# Substitutions in a minibinder against a bacterial polymerase beta domain protein

The target is a bacterial protein annotated with a polymerase beta domain region; the sequence used here may be a single domain of it.

Target sequence: MNDLDKIILINIIKEQLPNAKICLFGSRARNDNKPKSDIDLAIDIGQKIESQTMSKIKENIEECIIPFTVDIVDINNVQNDFKIQILKDCMVWKI

Starting minibinder, 66 residues: SEAARLAARLERMKRREPELVREVYVSAERYGLSREYVRRALRAIRERLPRFERYVRRVVAREAAQ

Modelled complex:
């Protein structure tokens, strides 16, 4: 994954959620990923993200040039066990 | 309607495809993207429209049948 992928994804998310905290998690955050592994992102705005907003973000990600599957989750709308696992591995993305 | 919303998205994606292809080549030059990245990006862009169009056709047919 290169810096362009990160820049594009941050811009797409922040267009809808300007104050979002964005964290990489999963295999890429642990550095045990394969070159073609999914990009797993957790978004935190301190409360549940509206479904329509999440759908728009997913739409925009699907319609960009990035050639990887990107999975986004709302950290405030996942089962507690999954939230704990995400927070254990996550790396905050900053430009 | 859901079918109308999806049809509008399909038309937007059709207009965007040539722009996305150009963006891949511009980005490849500017950021030094590998040949593998470029091939994968172009493939993903080309595959999106037929896949989504099939889905839209199913939703349109389902709504028409009610």
């Amino acid at each position: 994954m290169n810096d362009l992928d990160k820049i594009i994804l941050i811009n797409i998310i922040k267009e809808q959620l300007p104050n979002a905290k964005i964290c990489l998690f999963g295999s890429r955050a642990r550095n045990d990923n394969k070159p073609k592994s999914d990009i797993d992102l957790a978004i935190d705005i301190g409360q549940k993200i509206e479904s329509q907003t999440m759908s728009k973000i997913k739409e925009n990600i699907e319609e960009c040039i990035i050639p990887f599957t990107v999975d986004i989750v709302d950290i405030n709308n996942v089962q507690n066990d999954f939230k704990i696992q995400i927070l254990k591995d996550c790396m905050v993305w900053k430009i | 309607s859901e079918a109308a919303r999806l049809a509008a998205r399909l038309e937007r994606m059709k207009r965007r495809e040539p722009e996305l292809v150009r963006e891949v080549y511009v980005s490849a030059e500017r950021y030094g993207l590998s040949r593998e990245y470029v091939r994968r990006a172009l493939r993903a862009i080309r595959e999106r429209l037929p896949r989504f169009e099939r889905y839209v056709r199913r939703v349109v047919a389902r709504e028409a049948a009610q």

The target's site includes its N-terminal stretch from M1 to I7, a loop bearing K36, and an acidic helical segment (E59, E62, E63) that runs into a largely nonpolar loop (C64, I65, I66, P67, F68). The binder faces it with two helices joined by a loop.

All structures and binding effects described here are computed, not measured. Each variant is built on the current lead, initially the starting design, and compared with it.

## E to G at position 23, V to N at position 24

With E to G at position 23 and V to N at position 24, predicted binding is much weaker. Both original helix 1 residues pack against target I65, and the variant has no reliable pose. Removing one side chain and making the other polar probably leaves that isoleucine poorly covered.

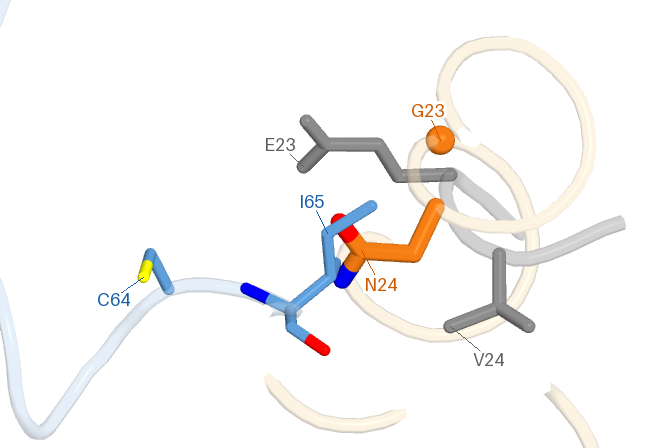
Substitutions at positions 23 and 24 near target C64 and I65, overlaid on the earlier pose, with old side chains gray, new ones orange and target residues blue. Only one of the repeated predictions is pictured each time, with dashes for its possible hydrogen bonds; some don't hold up in repeat predictions, and the text doesn't count them.

## S to W at position 27, R to H at position 48

Changing S to W at position 27 and R to H at position 48 puts the variant far behind in the prediction, with no dependable placement. Binder S27 only grazes target L4 and I65, while R48 on helix 2 hydrogen-bonds to the backbone of target E62, C64 and I66. Histidine may be too short for that role, or tryptophan too bulky.

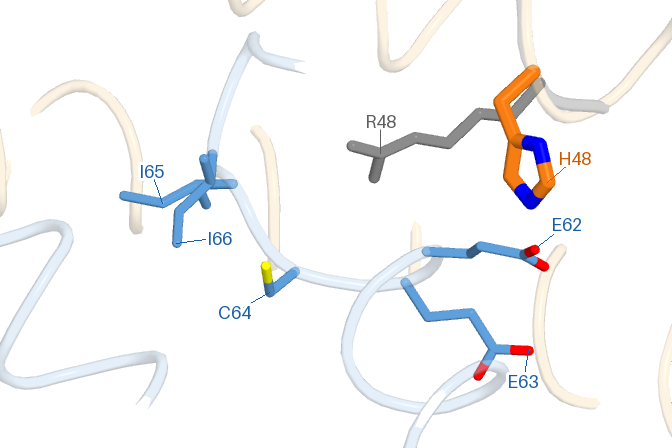
R to H at position 48 beside target E62 through I66, overlaid on the earlier pose.

## L to F at position 20, Y to F at position 37

This variant, L to F at position 20 with Y to F at position 37, comes out behind in the prediction and sits differently. Binder L20 packs against target E63, C64 and I65; F20 keeps only I65. Binder Y37 hydrogen-bonds to target D5 and lies against P67, whereas F37, lacking the hydroxyl, meets D3, L4 and I7.

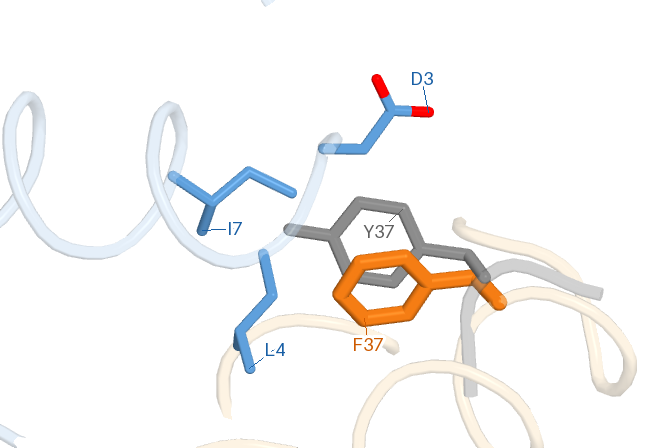
Y to F at position 37 near target D3, L4 and I7, with the old binder laid onto the new pose.

## R to I at position 12, E to D at 23, Y to F at 31, A to R at 41

Predicted binding falls sharply with R to I at position 12, E to D at 23, Y to F at 31 and A to R at 41. No convincing pose remains. Isoleucine cannot reproduce R12's salt bridges to target E59 and E63, and arginine brings bulk and charge where A41 meets target P67. The changes facing target I65 and L4 may also contribute.

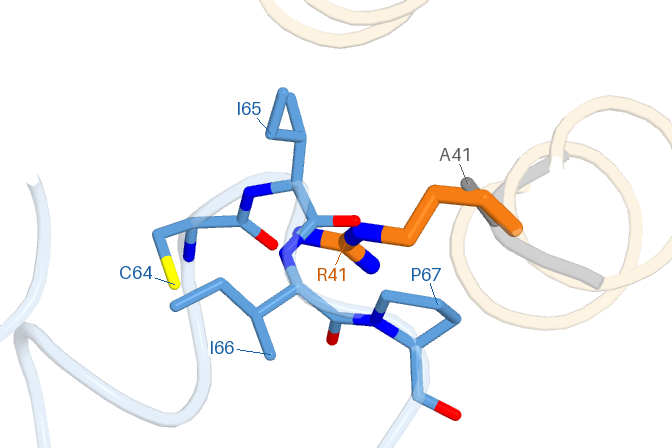
A to R at position 41 beside target C64 through P67, overlaid on the earlier pose.

## R to D at position 5, Y to A at position 31

The pairing of R to D at position 5 and Y to A at position 31 lands far behind in the prediction, its placement uncertain. Binder R5 has no steady contact here, but Y31 covers target L4. Losing that ring is a plausible cause, as is adding negative charge near an acidic site.

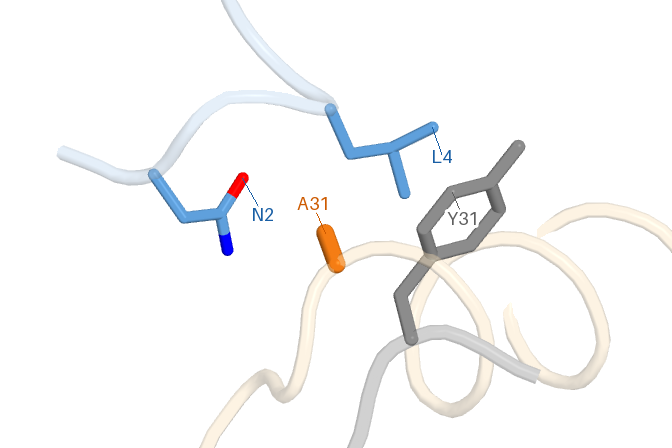
Y to A at position 31 near target N2 and L4, overlaid on the earlier pose.

## R to M at position 40, A to M at position 41

With R to M at position 40 and A to M at position 41, predicted binding is stronger, and this variant becomes the current lead. Binder R40 hydrogen-bonds to the backbone of target P67 but sits near the like charge of K36. M40 gives up that bond and the repulsion while still packing against K36, P67 and F68. M41 extends alanine's P67 contact to I65. Flexible, nonpolar side chains appear to suit this loop, though their separate contributions are unknown.

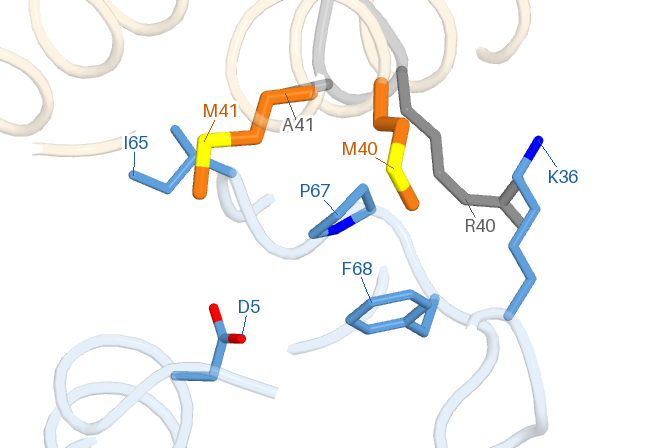
The methionine substitutions at positions 40 and 41 with target D5, K36, I65, P67 and F68.

## R to M at position 5, E to L at position 23

Substituting R to M at position 5 and E to L at position 23 leaves predicted binding much weaker and the pose unresolved. In the current lead, R5 forms a salt bridge with target E59, which methionine cannot. Leucine looks compatible with E23's partner, target I65, so packing alone offers little explanation.

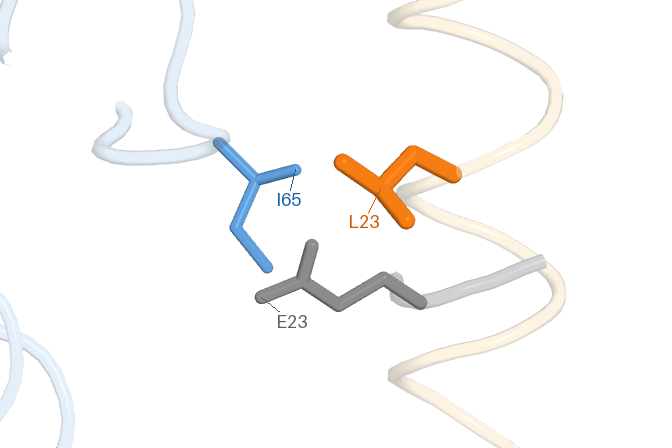
E to L at position 23 beside target I65.

## Y to F at position 37, A to L at position 44

The variant with Y to F at position 37 and A to L at position 44 comes out far behind in the prediction, without a trustworthy pose. Binder Y37 now lies against target N2, D5, P67 and F68, and phenylalanine cannot keep its hydrogen bond to D5. Leucine may also fit poorly where A44 meets P67.

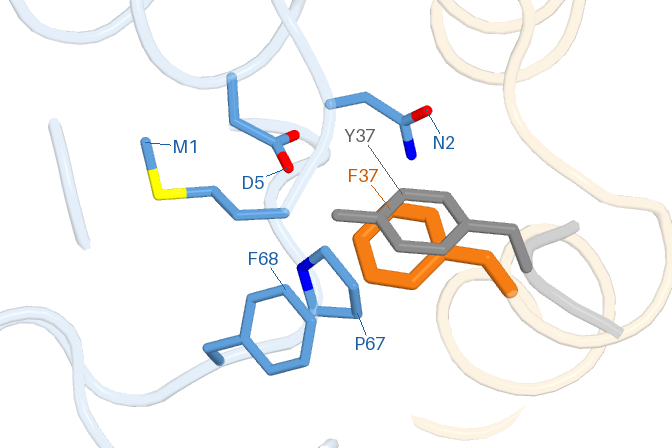
Y to F at position 37 among target M1, N2, D5, P67 and F68, overlaid on the earlier pose.

## M to A at position 13, Y to D at 31, Y to I at 37, M to Q at 40

Together, M to A at position 13, Y to D at 31, Y to I at 37 and M to Q at 40 greatly weaken predicted binding. The variant cannot be placed reliably. It trims the side chain against target E63, removes the rings against L4 and D5, and adds polarity beside P67 and F68; any of these could matter.

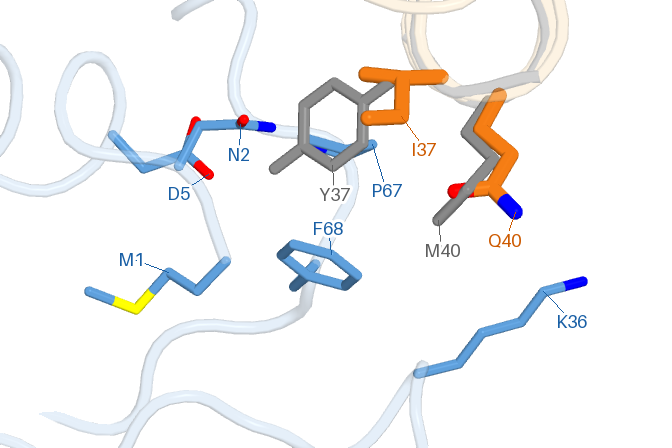
Substitutions at positions 37 and 40 near target D5, K36, P67 and F68, overlaid on the earlier pose.

## R to Q at position 9, L to F at position 33

Predicted binding is far weaker after R to Q at position 9 and L to F at position 33, and no clear pose emerges. Binder R9 forms salt bridges with target E59, E62 and E63, which neutral glutamine cannot replace. Phenylalanine also enlarges a loop residue that touches target L4.

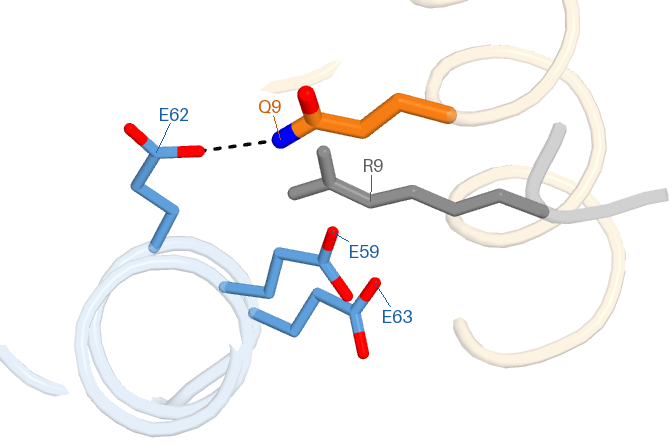
R to Q at position 9 facing target E59, E62 and E63.

## M to I at position 13, A to K at position 44

With M to I at position 13 and A to K at position 44, the variant falls behind in the prediction. Binder I13 still touches target E63. K44 keeps the P67 contact, adds I66, and hydrogen-bonds to the backbone of target I61, E62, C64 and I66. However, binder L20 loses its packing on C64, and R48 on E62. The new bonds may not repay the cost of burying lysine's charge.

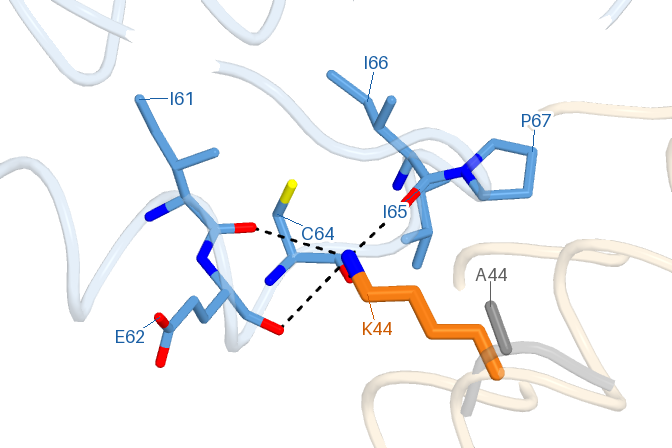
A to K at position 44 with target I61, E62 and C64 through P67.

## M to R at position 13, Y to W at 31, R to E at 35, R to E at 57

Combining M to R at position 13, Y to W at 31, and R to E at both 35 and 57 comes out ahead in the prediction, giving a new current lead. Binder W31 spreads across target D3, L4 and I7, where tyrosine reaches only L4. R13 keeps the contact with target E63, and positions 35 and 57 make no steady contact. Binder Y37 gains a backbone hydrogen bond to N2 and R48 one to F68, while R9 and R48 lose E62. The larger ring is a likely contributor, but is not tested alone.

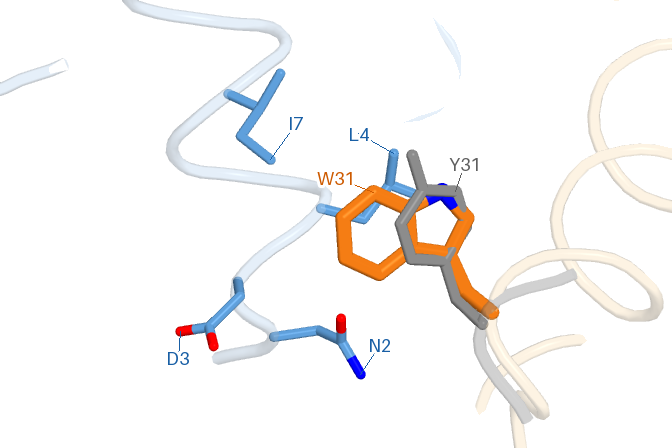
Y to W at position 31 with target N2, D3, L4 and I7.

## R to N at position 9, Y to F at position 37

Changing R to N at position 9 and Y to F at position 37 makes predicted binding much weaker, with no settled pose. The variant lacks both the charge that pairs with target E59 and E63 and the hydroxyl suited to hydrogen bonding with D5 and the N2 backbone.

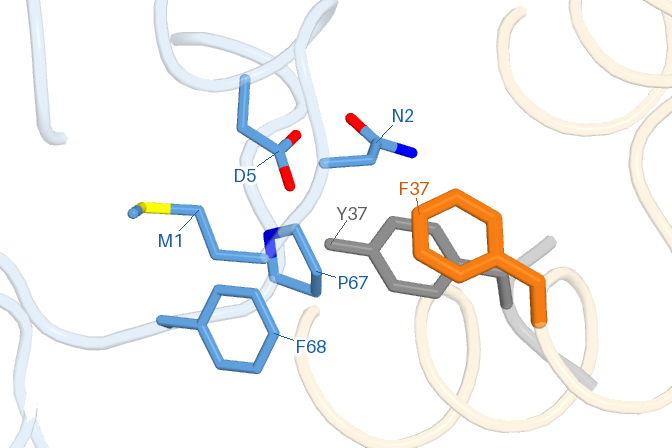
Y to F at position 37 with target M1, N2, D5, P67 and F68.

## R to K at position 9, L to H at position 20

The prediction places R to K at position 9 with L to H at position 20 far behind. Binder K9 keeps the salt bridge to target E59 but loses E63. H20 touches E63 and hydrogen-bonds to its backbone, giving up leucine's packing on C64 and I65. Binder R12 and R13 gain salt bridges, while R5 loses its own and R48 loses F68. The added polar contacts apparently do not compensate.

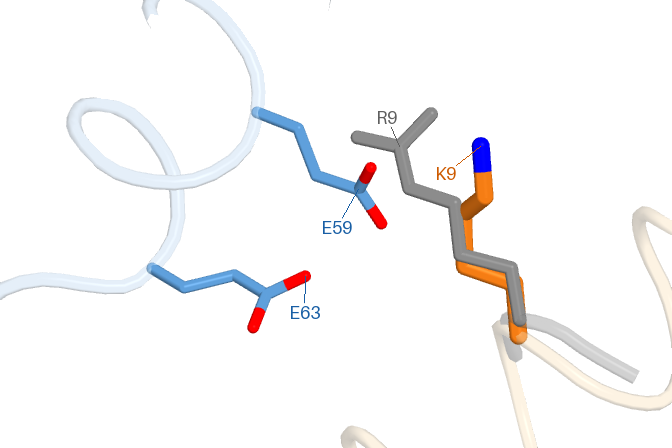
R to K at position 9 facing target E59 and E63.

## R to W at position 9, R to E at 12, R to H at 16, L to I at 33

With R to W at position 9, R to E at 12, R to H at 16 and L to I at 33, predicted binding drops steeply and the pose is uncertain. Of these, only R9 has firm contacts in the current lead, with target E59 and E63. Stripping positive charge from helix 1 probably makes it a poor match for those glutamates.

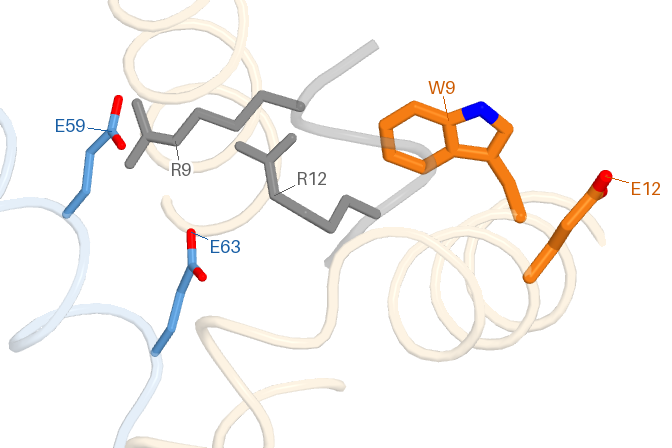
Substitutions at positions 9 and 12 near target E59 and E63, overlaid on the earlier pose.

## E to V at position 17, W to R at position 31

This variant, E to V at position 17 with W to R at position 31, finishes far behind in the prediction. Position 17 has no steady contact either way. Binder R31 keeps only L4 of tryptophan's target partners, and Y37 loses its N2 hydrogen bond and D5 packing. Despite new polar contacts from R9 and R13, this suggests that the N-terminal patch prefers a broad ring.

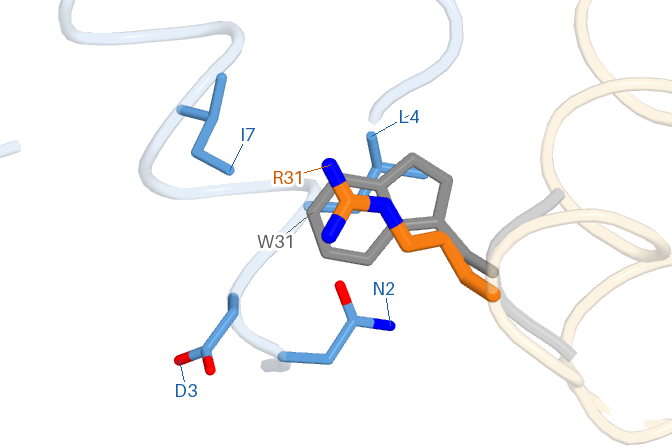
W to R at position 31 with target N2, D3, L4 and I7.

## P to E at position 50, E to G at position 53

Predicted binding strengthens with P to E at position 50 and E to G at position 53, and the variant becomes the current lead. Neither helix 2 position steadily touches the target. Binder R48 regains packing on target E62, but R5 loses E59, R9 loses E63 and L20 loses C64. The contacts do not explain the gain; removing proline may alter the helix.

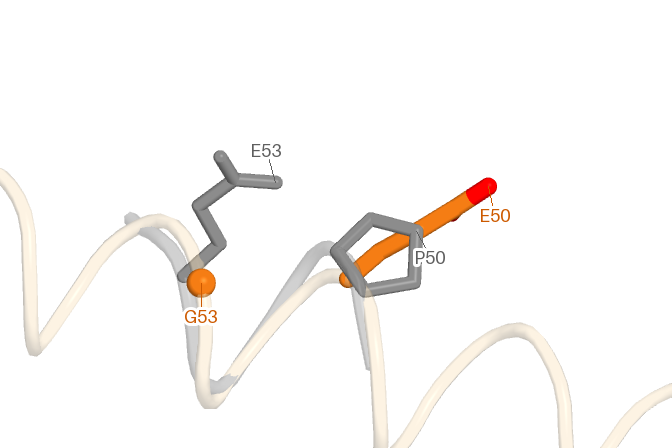
Substitutions at binder positions 50 and 53, with no target residue close enough to draw.

## L to F at position 20, R to P at position 51

After L to F at position 20 and R to P at position 51, predicted binding is much weaker. Binder F20 keeps target E63 but loses I65, and proline removes R51's salt bridge to target E62. Binder R13 and R48 also lose their E62 contacts, and I45 leaves I65, perhaps because proline distorts helix 2.

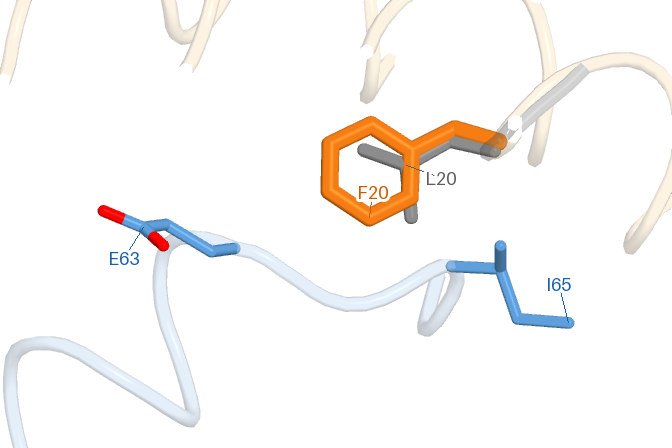
L to F at position 20 with target E63 and I65.

## The resulting design

The best design overall carries R13, W31, E35, M40, M41, E50, G53 and E57. It comes out far ahead of the start in the prediction, with a confidently modelled interface.

Final sequence: SEAARLAARLERRKRREPELVREVYVSAERWGLSEEYVRMMLRAIRERLERFGRYVERVVAREAAQ

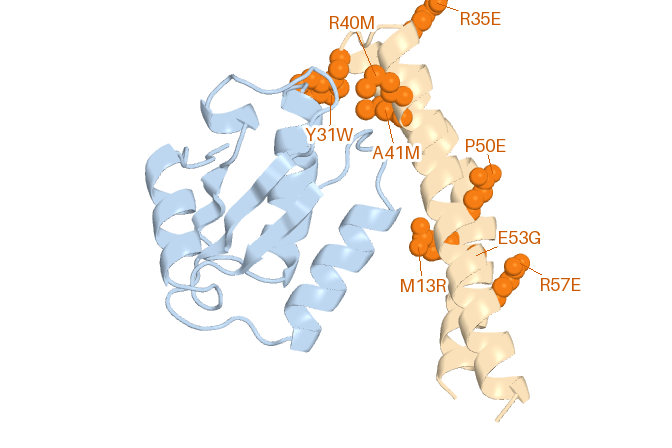
The final complex, with the target pale blue, the binder pale orange and side chains that differ from the start as orange spheres.

## What this target wants from a binder

The predictions favor arginines facing the acidic helix. Binder R9, R12 and R51 form salt bridges among target E59, E62 and E63, R13 hydrogen-bonds to the E62 backbone, and R48 reaches the backbone of C64, I66 and F68.

Over the nonpolar loop, they favor mostly aliphatic packing: binder L20, V24, M41, I45 and the stem of E23 around target I65, with M40, M41 and a small A44 against P67. At the target's N-terminus, they favor a broad ring at position 31 and a hydrogen-bonding tyrosine at 37.

The predictions disfavor variants that replace R9, even with lysine, remove the Y37 hydroxyl, put a ring at position 20, or lose the ring at 31. Positive charge beside target K36 and proline within helix 2 also look best avoided. Because every variant combines substitutions, these preferences remain inferences about individual positions.